# Mutations at the interface of a minibinder with a Caulobacter protein

The target was a surface-adhesin protein E-like domain-containing protein from an unclassified Caulobacter, possibly a single domain of it: MLALILMLQTAPIQDAPSPVDPVTVSPEKPATKPMPLWAEKVQPRDWPFIGGVEDRSILVFAKTAATPAGSPYQQVWIRHEYKAVQTDAADGVALAPYRSEKLVEEVDCARQLFRRLKAYRHSDNNLEGQAQALGFTEAAWTAPEPDTFDATIVRDACL

The starting design was a 65-residue minibinder: MKKKEEARRAFGKFLKNMLKKHGKVDEASQKFFAEFYLMDEKDEKLKKELRKLAEEIYKEYLKKQ

The predicted pose of the binder on its target:
């Protein structure tokens, strides 16, 4: 459990170092696109965009999935789009590289807590390409940190 | 004033580019671009004004179709 909790915290921490995105260094303000080229191929579709990390290397979308009778928890789907391919290696086992993922989480609105149930990782952006499913058994309920994507997701799910 | 004019041009250019690529622009794509354009702006009052501007520009585009 402790090792799984620590590994859950590492997923979006560090992209491979890349040259500074040209959009962040545009000293003369020519008529340039505000969106970097990699992000132009990201298709929001029916996913509301809720923001990106500071260097715009990860874009985050989220939507509430209605959970019918039998569950006291609101289900939320979260989508990450990555500029750089993501790779995980755990105990010498290389996992498939991915550029997008869908997370399935539950929100306990009475306690304002959330937990992750599943992840579906896709080799290409837009939840396309080869997919790998991951499950998170016995995931602990967590309070969101203020002013984070988690806080926004919990607040919006419990409206 | 100058930031509002720049944003209007950026939002209009986005609509034109997406029309060339896909033949249409849906509301989700317009909202995505607007939020992306505004990510680094710290003035929350200005951000709210520019979100409204993006919506107005999109609605005008819909009326002209």
């Amino acid at each position: 459990m402790l090792a799984l909790i620590l590994m859950l915290q590492t997923a979006p921490i560090q992209d491979a170092p890349s040259p500074v995105d040209p959009v962040t260094v545009s000293p003369e303000k020519p008529a340039t696109k505000p969106m970097p080229l990699w992000a132009e191929k990201v298709q929001p579709r029916d996913w509301p965009f809720i923001g990106g990390v500071e260097d715009r290397s990860i874009l985050v979308f989220a939507k509430t999935a209605a959970t019918p009778a039998g569950s006291p928890y609101q289900q939320v789907w979260i989508r990450h789009e990555y500029k750089a391919v993501q790779t995980d290696a755990a105990d010498g086992v290389a996992l498939a590289p991915y550029r997008s993922e869908k997370l399935v989480e539950e929100v306990d609105c009475a306690r304002q807590l959330f937990r992750r149930l599943k992840a579906y990782r896709h080799s290409d952006n837009n939840l396309e390409g080869q997919a790998q499913a991951l499950g998170f058994t016995e995931a602990a309920w967590t309070a969101p940190e203020p002013d984070t994507f988690d806080a926004t997701i919990v607040r919006d799910a419990c409206l | 004033m100058k930031k509002k004019e720049e944003a209007r041009r950026a939002f209009g250019k986005f609509l034109k580019n997406m029309l060339k690529k896909h033949g249409k622009v849906d509301e989700a794509s317009q909202k995505f671009f607007a939020e992306f354009y505004l990510m680094d702006e710290k003035d929350e009052k200005l951000k709210k004004e520019l979100r409204k501007l993006a919506e107005e520009i999109y609605k005008e585009y819909l009326k002209k179709q």

The target site combined nonpolar residues in loops (Met35, Pro36, Pro44, Phe49) and strands (Leu59, Phe61) with the charged Glu40 and Arg56. The binder laid its second helix across the nonpolar surface, while its Lys21 and Asp40 paired with the two charges.

Nothing was measured in the laboratory: all structures and effects were computed. Each variant was compared with its parent, the best design up to that point.

(1) The mutation p.Asp40Ser replaced a binder loop residue that formed a salt bridge with target Arg56. Following this change, the binder was predicted to bind far less tightly. No reliable pose emerged, plausibly because neutral serine could not supply the charge pairing.

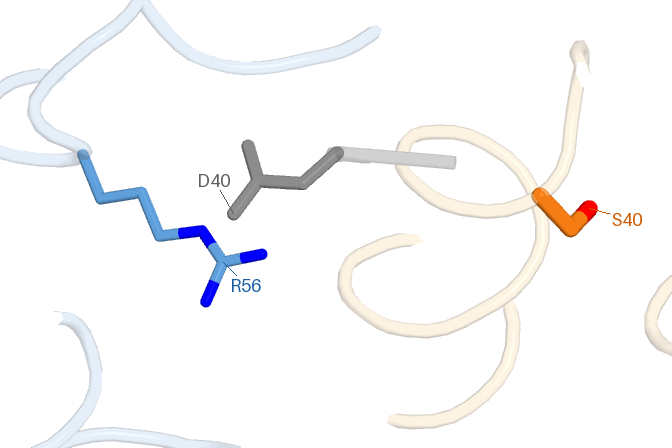
Binder p.Asp40Ser, overlaid on the parent's pose beside target Arg56, with the old side chain gray, the new one orange and target residues blue. Dashes in these pictures mark polar contacts in a single prediction; the description keeps to bonds found in a majority of the models.

(2) In the second helix, p.Phe36Gly removed a ring that lay against target Met35, Pro36, Phe49, Arg56 and Leu59. Much weaker binding was computed. The binder could not be placed with confidence; glycine probably both vacated the contact surface and loosened the helix.

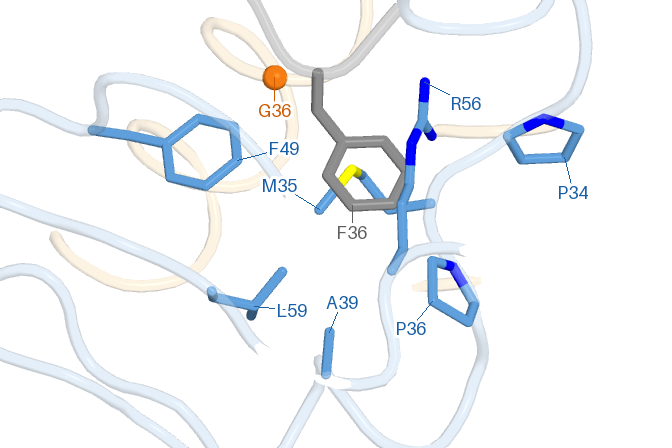
Binder p.Phe36Gly among target residues including Met35, Phe49, Arg56 and Leu59.

(3) In the first helix, p.Lys13Arg altered a residue with no persistent target contact. The predicted verdict was an equivalent binder, and the parent was retained. Arginine only grazed target Ala31 and Thr32, apparently too lightly to matter.

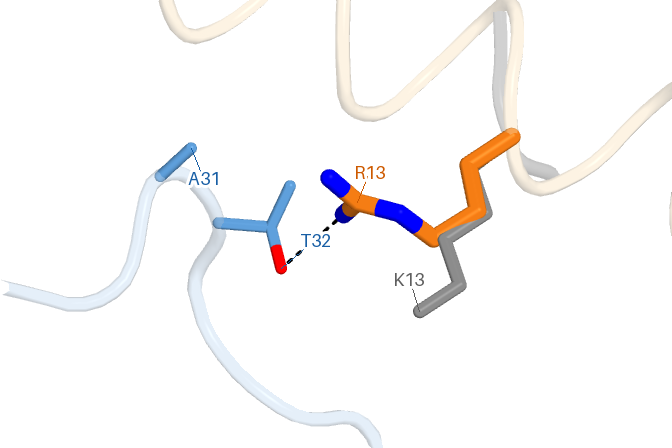
Binder p.Lys13Arg beside target Ala31 and Thr32.

(4) The mutation p.Phe32Leu exchanged a second-helix ring nestled among target Met35, Pro44, Phe49, Leu59 and Phe61. With leucine, the binder was expected to bind less tightly. Its placement was uncertain, suggesting that hydrophobicity alone could not replace the ring's size and flat shape.

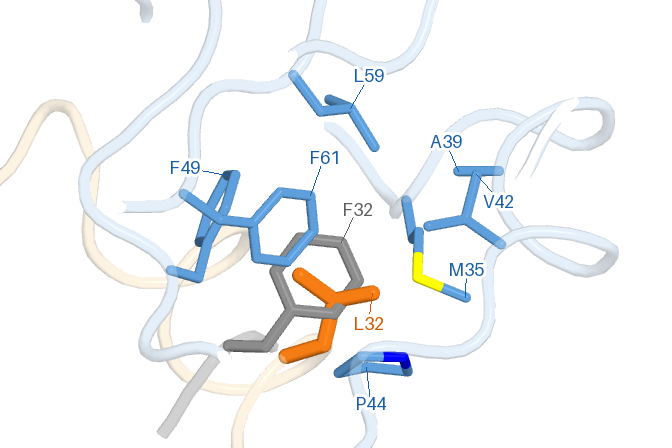
Binder p.Phe32Leu among target residues including Met35, Pro44, Phe49 and Phe61.

(5) With p.Phe36Ala, a methyl group replaced the binder side chain spanning target Met35, Pro36, Phe49, Arg56 and Leu59. The computed result was far weaker binding, without a dependable pose. Since alanine suits helices, the missing ring seemed a better explanation than flexibility for both this result and the glycine one.

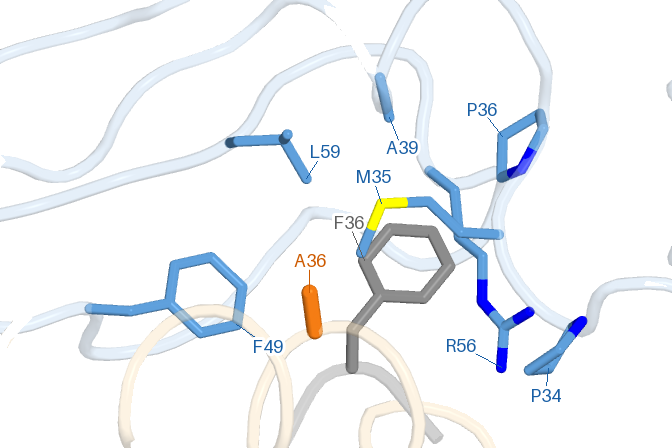
Binder p.Phe36Ala on the parent's pose, near target Met35, Phe49, Arg56 and Leu59.

(6) The mutation p.Phe36Tyr added a hydroxyl to the same ring, at the same target patch. The variant was predicted to be an improved binder and became the parent. Tyrosine kept the contacts with target Met35, Phe49, Arg56 and Leu59, though not Pro36. Aromatic packing was preserved, but the contacts did not explain the gain.

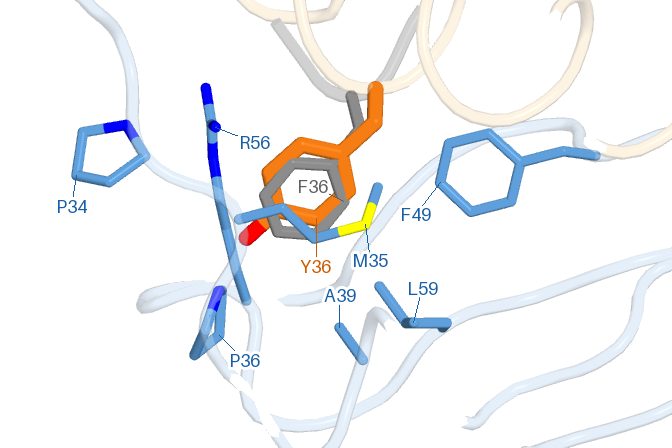
Binder p.Phe36Tyr near target Met35, Pro36, Phe49, Arg56 and Leu59.

(7) In the second helix, p.Ala28Gly trimmed a residue that brushed target Pro44 and Arg45. After this mutation, the binder was predicted to hold the target less tightly. Glycine kept only a faint contact with Pro44, and its flexibility may have destabilized the helix.

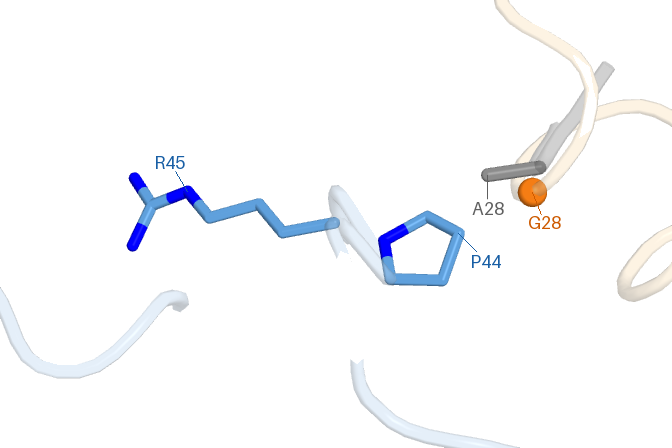
Binder p.Ala28Gly beside target Pro44 and Arg45.

(8) The mutation p.Met18Lys put a charge at a first-helix position lacking any lasting target contact. Tighter binding was computed, and the mutation was carried forward. Lysine lay against target Met35 and formed a salt bridge with target Glu40, so both its hydrocarbon stem and its charged tip probably helped. Elsewhere, binder Ala28 settled against target Pro44, while binder Tyr36 gained a backbone hydrogen bond with target Arg56 and lost contact with target Phe49.

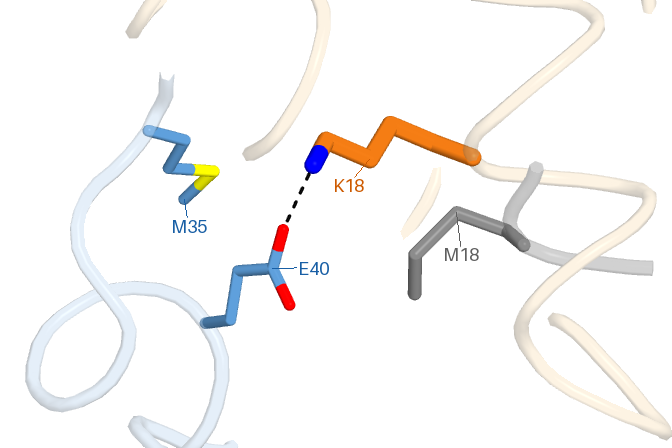
Binder p.Met18Lys near target Met35 and Glu40, with the old binder overlaid on the new pose.

(9) The mutation p.Tyr36Ala truncated a residue that touched target Met35, Pro36, Ala39, Arg56 and Leu59 and made that hydrogen bond. The prediction was a severely impaired binder. No convincing pose was found, again pointing to a need for the ring.

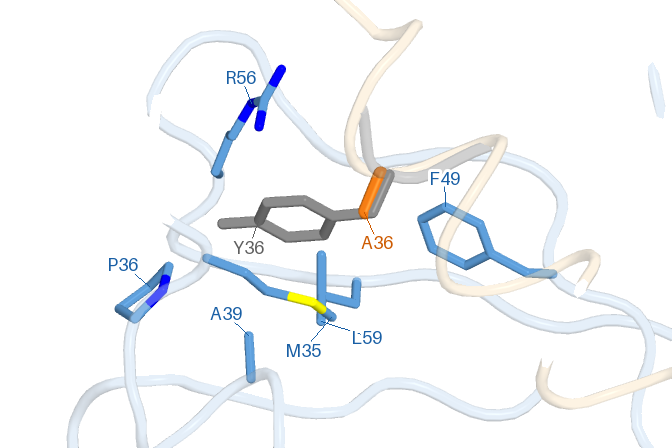
Binder p.Tyr36Ala on the parent's pose, near target Met35, Ala39, Arg56 and Leu59.

(10) With p.Phe32Thr, a small polar residue replaced the ring now contacting target Met35, Val42, Pro44, Phe49, Leu59 and Phe61. The resulting binder was expected to bind far less tightly. It could not be positioned reliably; threonine presumably filled this nonpolar patch even less well than leucine, besides suiting helices poorly.

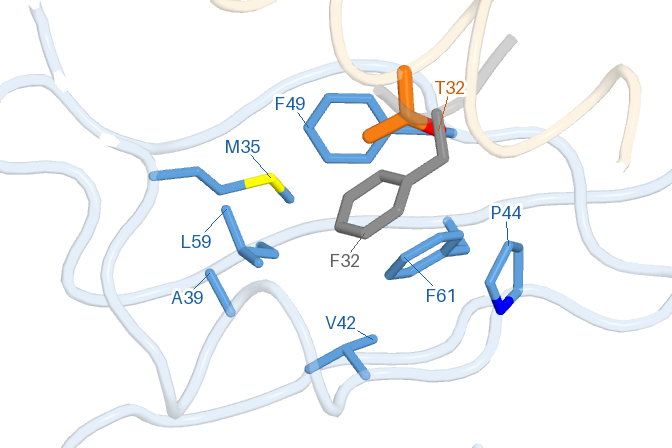
Binder p.Phe32Thr on the parent's pose, near target Met35, Val42, Phe49 and Phe61.

(11) The mutation p.Asp40Trp substituted a bulky aromatic for the loop partner of target Arg56. Computed binding was much weaker, and the pose was uncertain. Although tryptophan can stack on arginine, this result and the serine one suggested that the negative charge was what mattered.

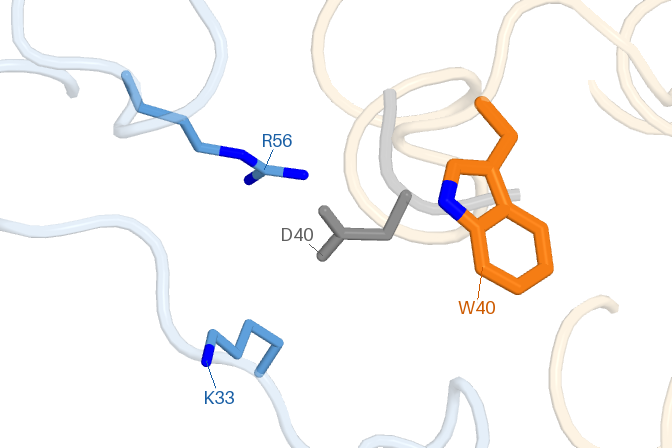
Binder p.Asp40Trp on the parent's pose, beside target Lys33 and Arg56.

(12) In the second helix, p.Glu35Asp shortened an acidic side chain resting on target Phe49. The predicted verdict was an improved binder, which became the parent. Aspartate still met Phe49, while binder Lys18 and His22 gained packing against target Glu40, and His22 also hydrogen-bonded to it. A subtle reseating of the binder may have brought these gains.

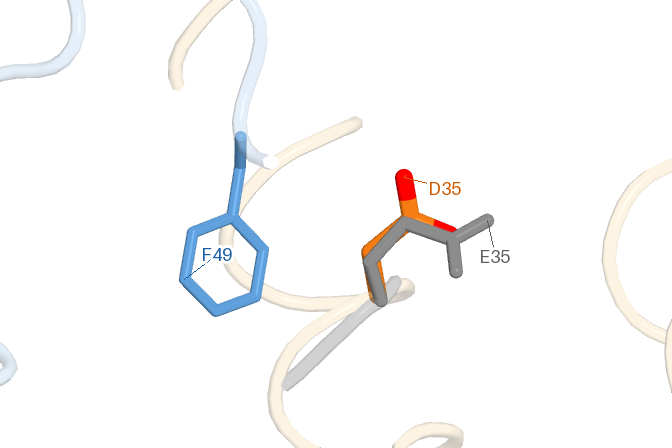
Binder p.Glu35Asp beside target Phe49.

(13) The mutation p.Phe32Glu introduced a carboxylate where the ring had met target Met35, Val42, Pro44, Phe49, Leu59 and Phe61. Following it, the binder was predicted to bind much less tightly. No trustworthy pose remained, consistent with lost packing and the cost of burying a charge among nonpolar residues.

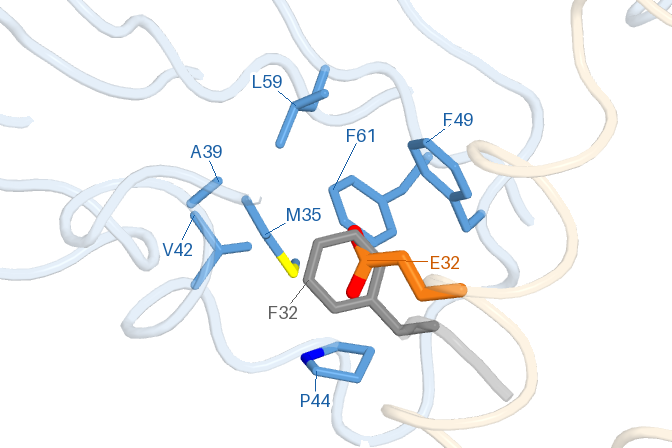
Binder p.Phe32Glu on the parent's pose, near target Met35, Phe49, Leu59 and Phe61.

(14) With p.Lys18Arg, another cation replaced the lysine that touched target Met35 and paired with target Glu40. Computed binding was essentially unaltered, and lysine was kept. Arginine preserved the packing and salt bridge with Glu40 but not the Met35 contact, and binder His22 lost its hydrogen bond. Retaining the charge pair appeared to suffice.

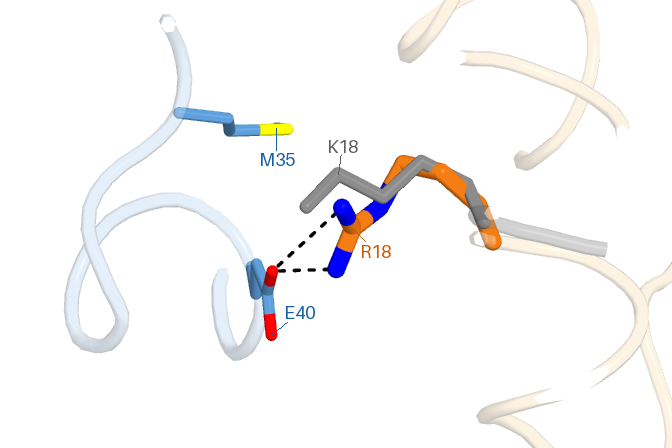
Binder p.Lys18Arg beside target Met35 and Glu40.

(15) The mutation p.Tyr36Arg replaced the residue lying against target Met35, Ala39, Arg56 and Leu59 and hydrogen-bonded to Arg56. The variant was modelled as a greatly impaired binder, with no well-defined pose. Bulk alone seemed insufficient: arginine lacked the aromatic ring and may have been repelled by target Arg56.

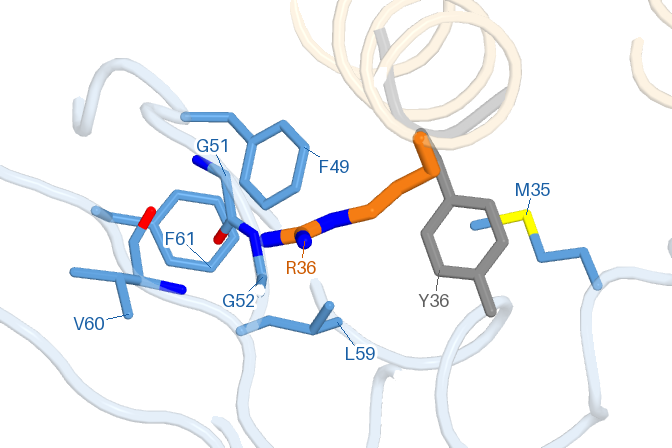
Binder p.Tyr36Arg among target residues including Met35, Phe49, Leu59 and Phe61.

(16) In the first helix, p.His22Lys changed a residue that leaned on target Glu40 and hydrogen-bonded to it. With this mutation, the binder was expected to bind far less tightly. Lysine found no stable contact, and the pose shifted. Binder Phe14 and Lys18 left target Met35, and Lys18 lost its packing on Glu40, although binder Tyr36 picked up target Pro36 and Phe49. Histidine's compact shape may have helped seat the helix, or another cation near binder Lys18 and Lys21 may have been unfavorable.

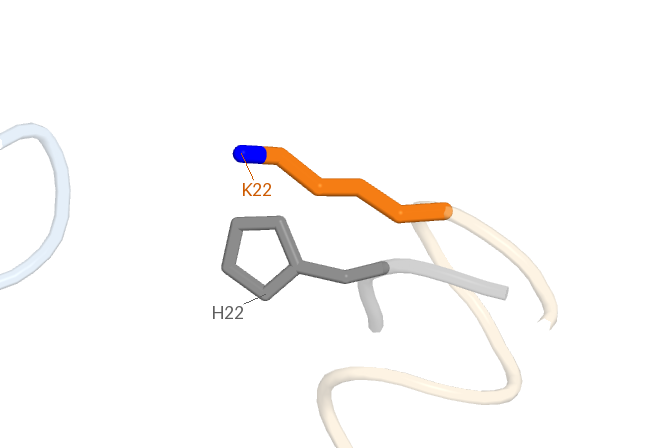
Binder p.His22Lys, with the old binder overlaid on the new pose and no target residue near enough to draw.

The best design carried p.Met18Lys, p.Glu35Asp and p.Phe36Tyr. It had a confidently modelled interface and was predicted to bind far better than the starting design.

Its sequence was: MKKKEEARRAFGKFLKNKLKKHGKVDEASQKFFADYYLMDEKDEKLKKELRKLAEEIYKEYLKKQ

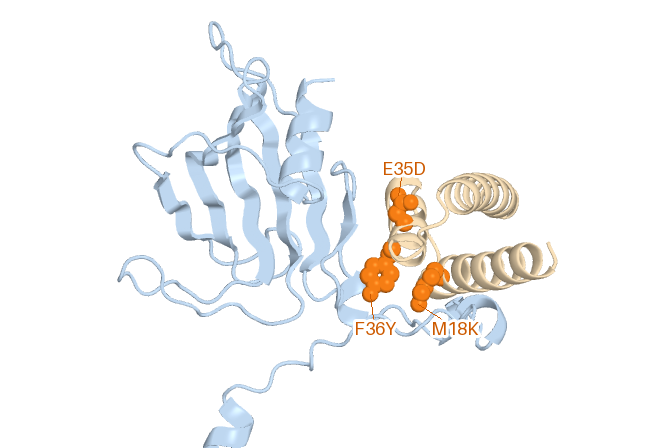
The whole final complex, with the target pale blue, the binder pale orange and the side chains that differ from the start as orange spheres.

The predictions favored two aromatic anchors on the binder's second helix: phenylalanine at position 32, against target Met35, Phe49, Leu59 and their neighbors, and tyrosine, ahead of phenylalanine, at 36. They also favored partners for both target charges. Arg56 was best served by binder Asp40, and Glu40 by lysine or arginine at binder position 18 together with His22. Aspartate was preferred to glutamate at binder position 35. Binder Phe14, Lys21, Phe33, Tyr37 and Met39 also made contacts but were never varied. The predictions disfavored small, aliphatic or charged replacements for the anchors, neutral residues at 40, glycine at 28 and lysine at 22.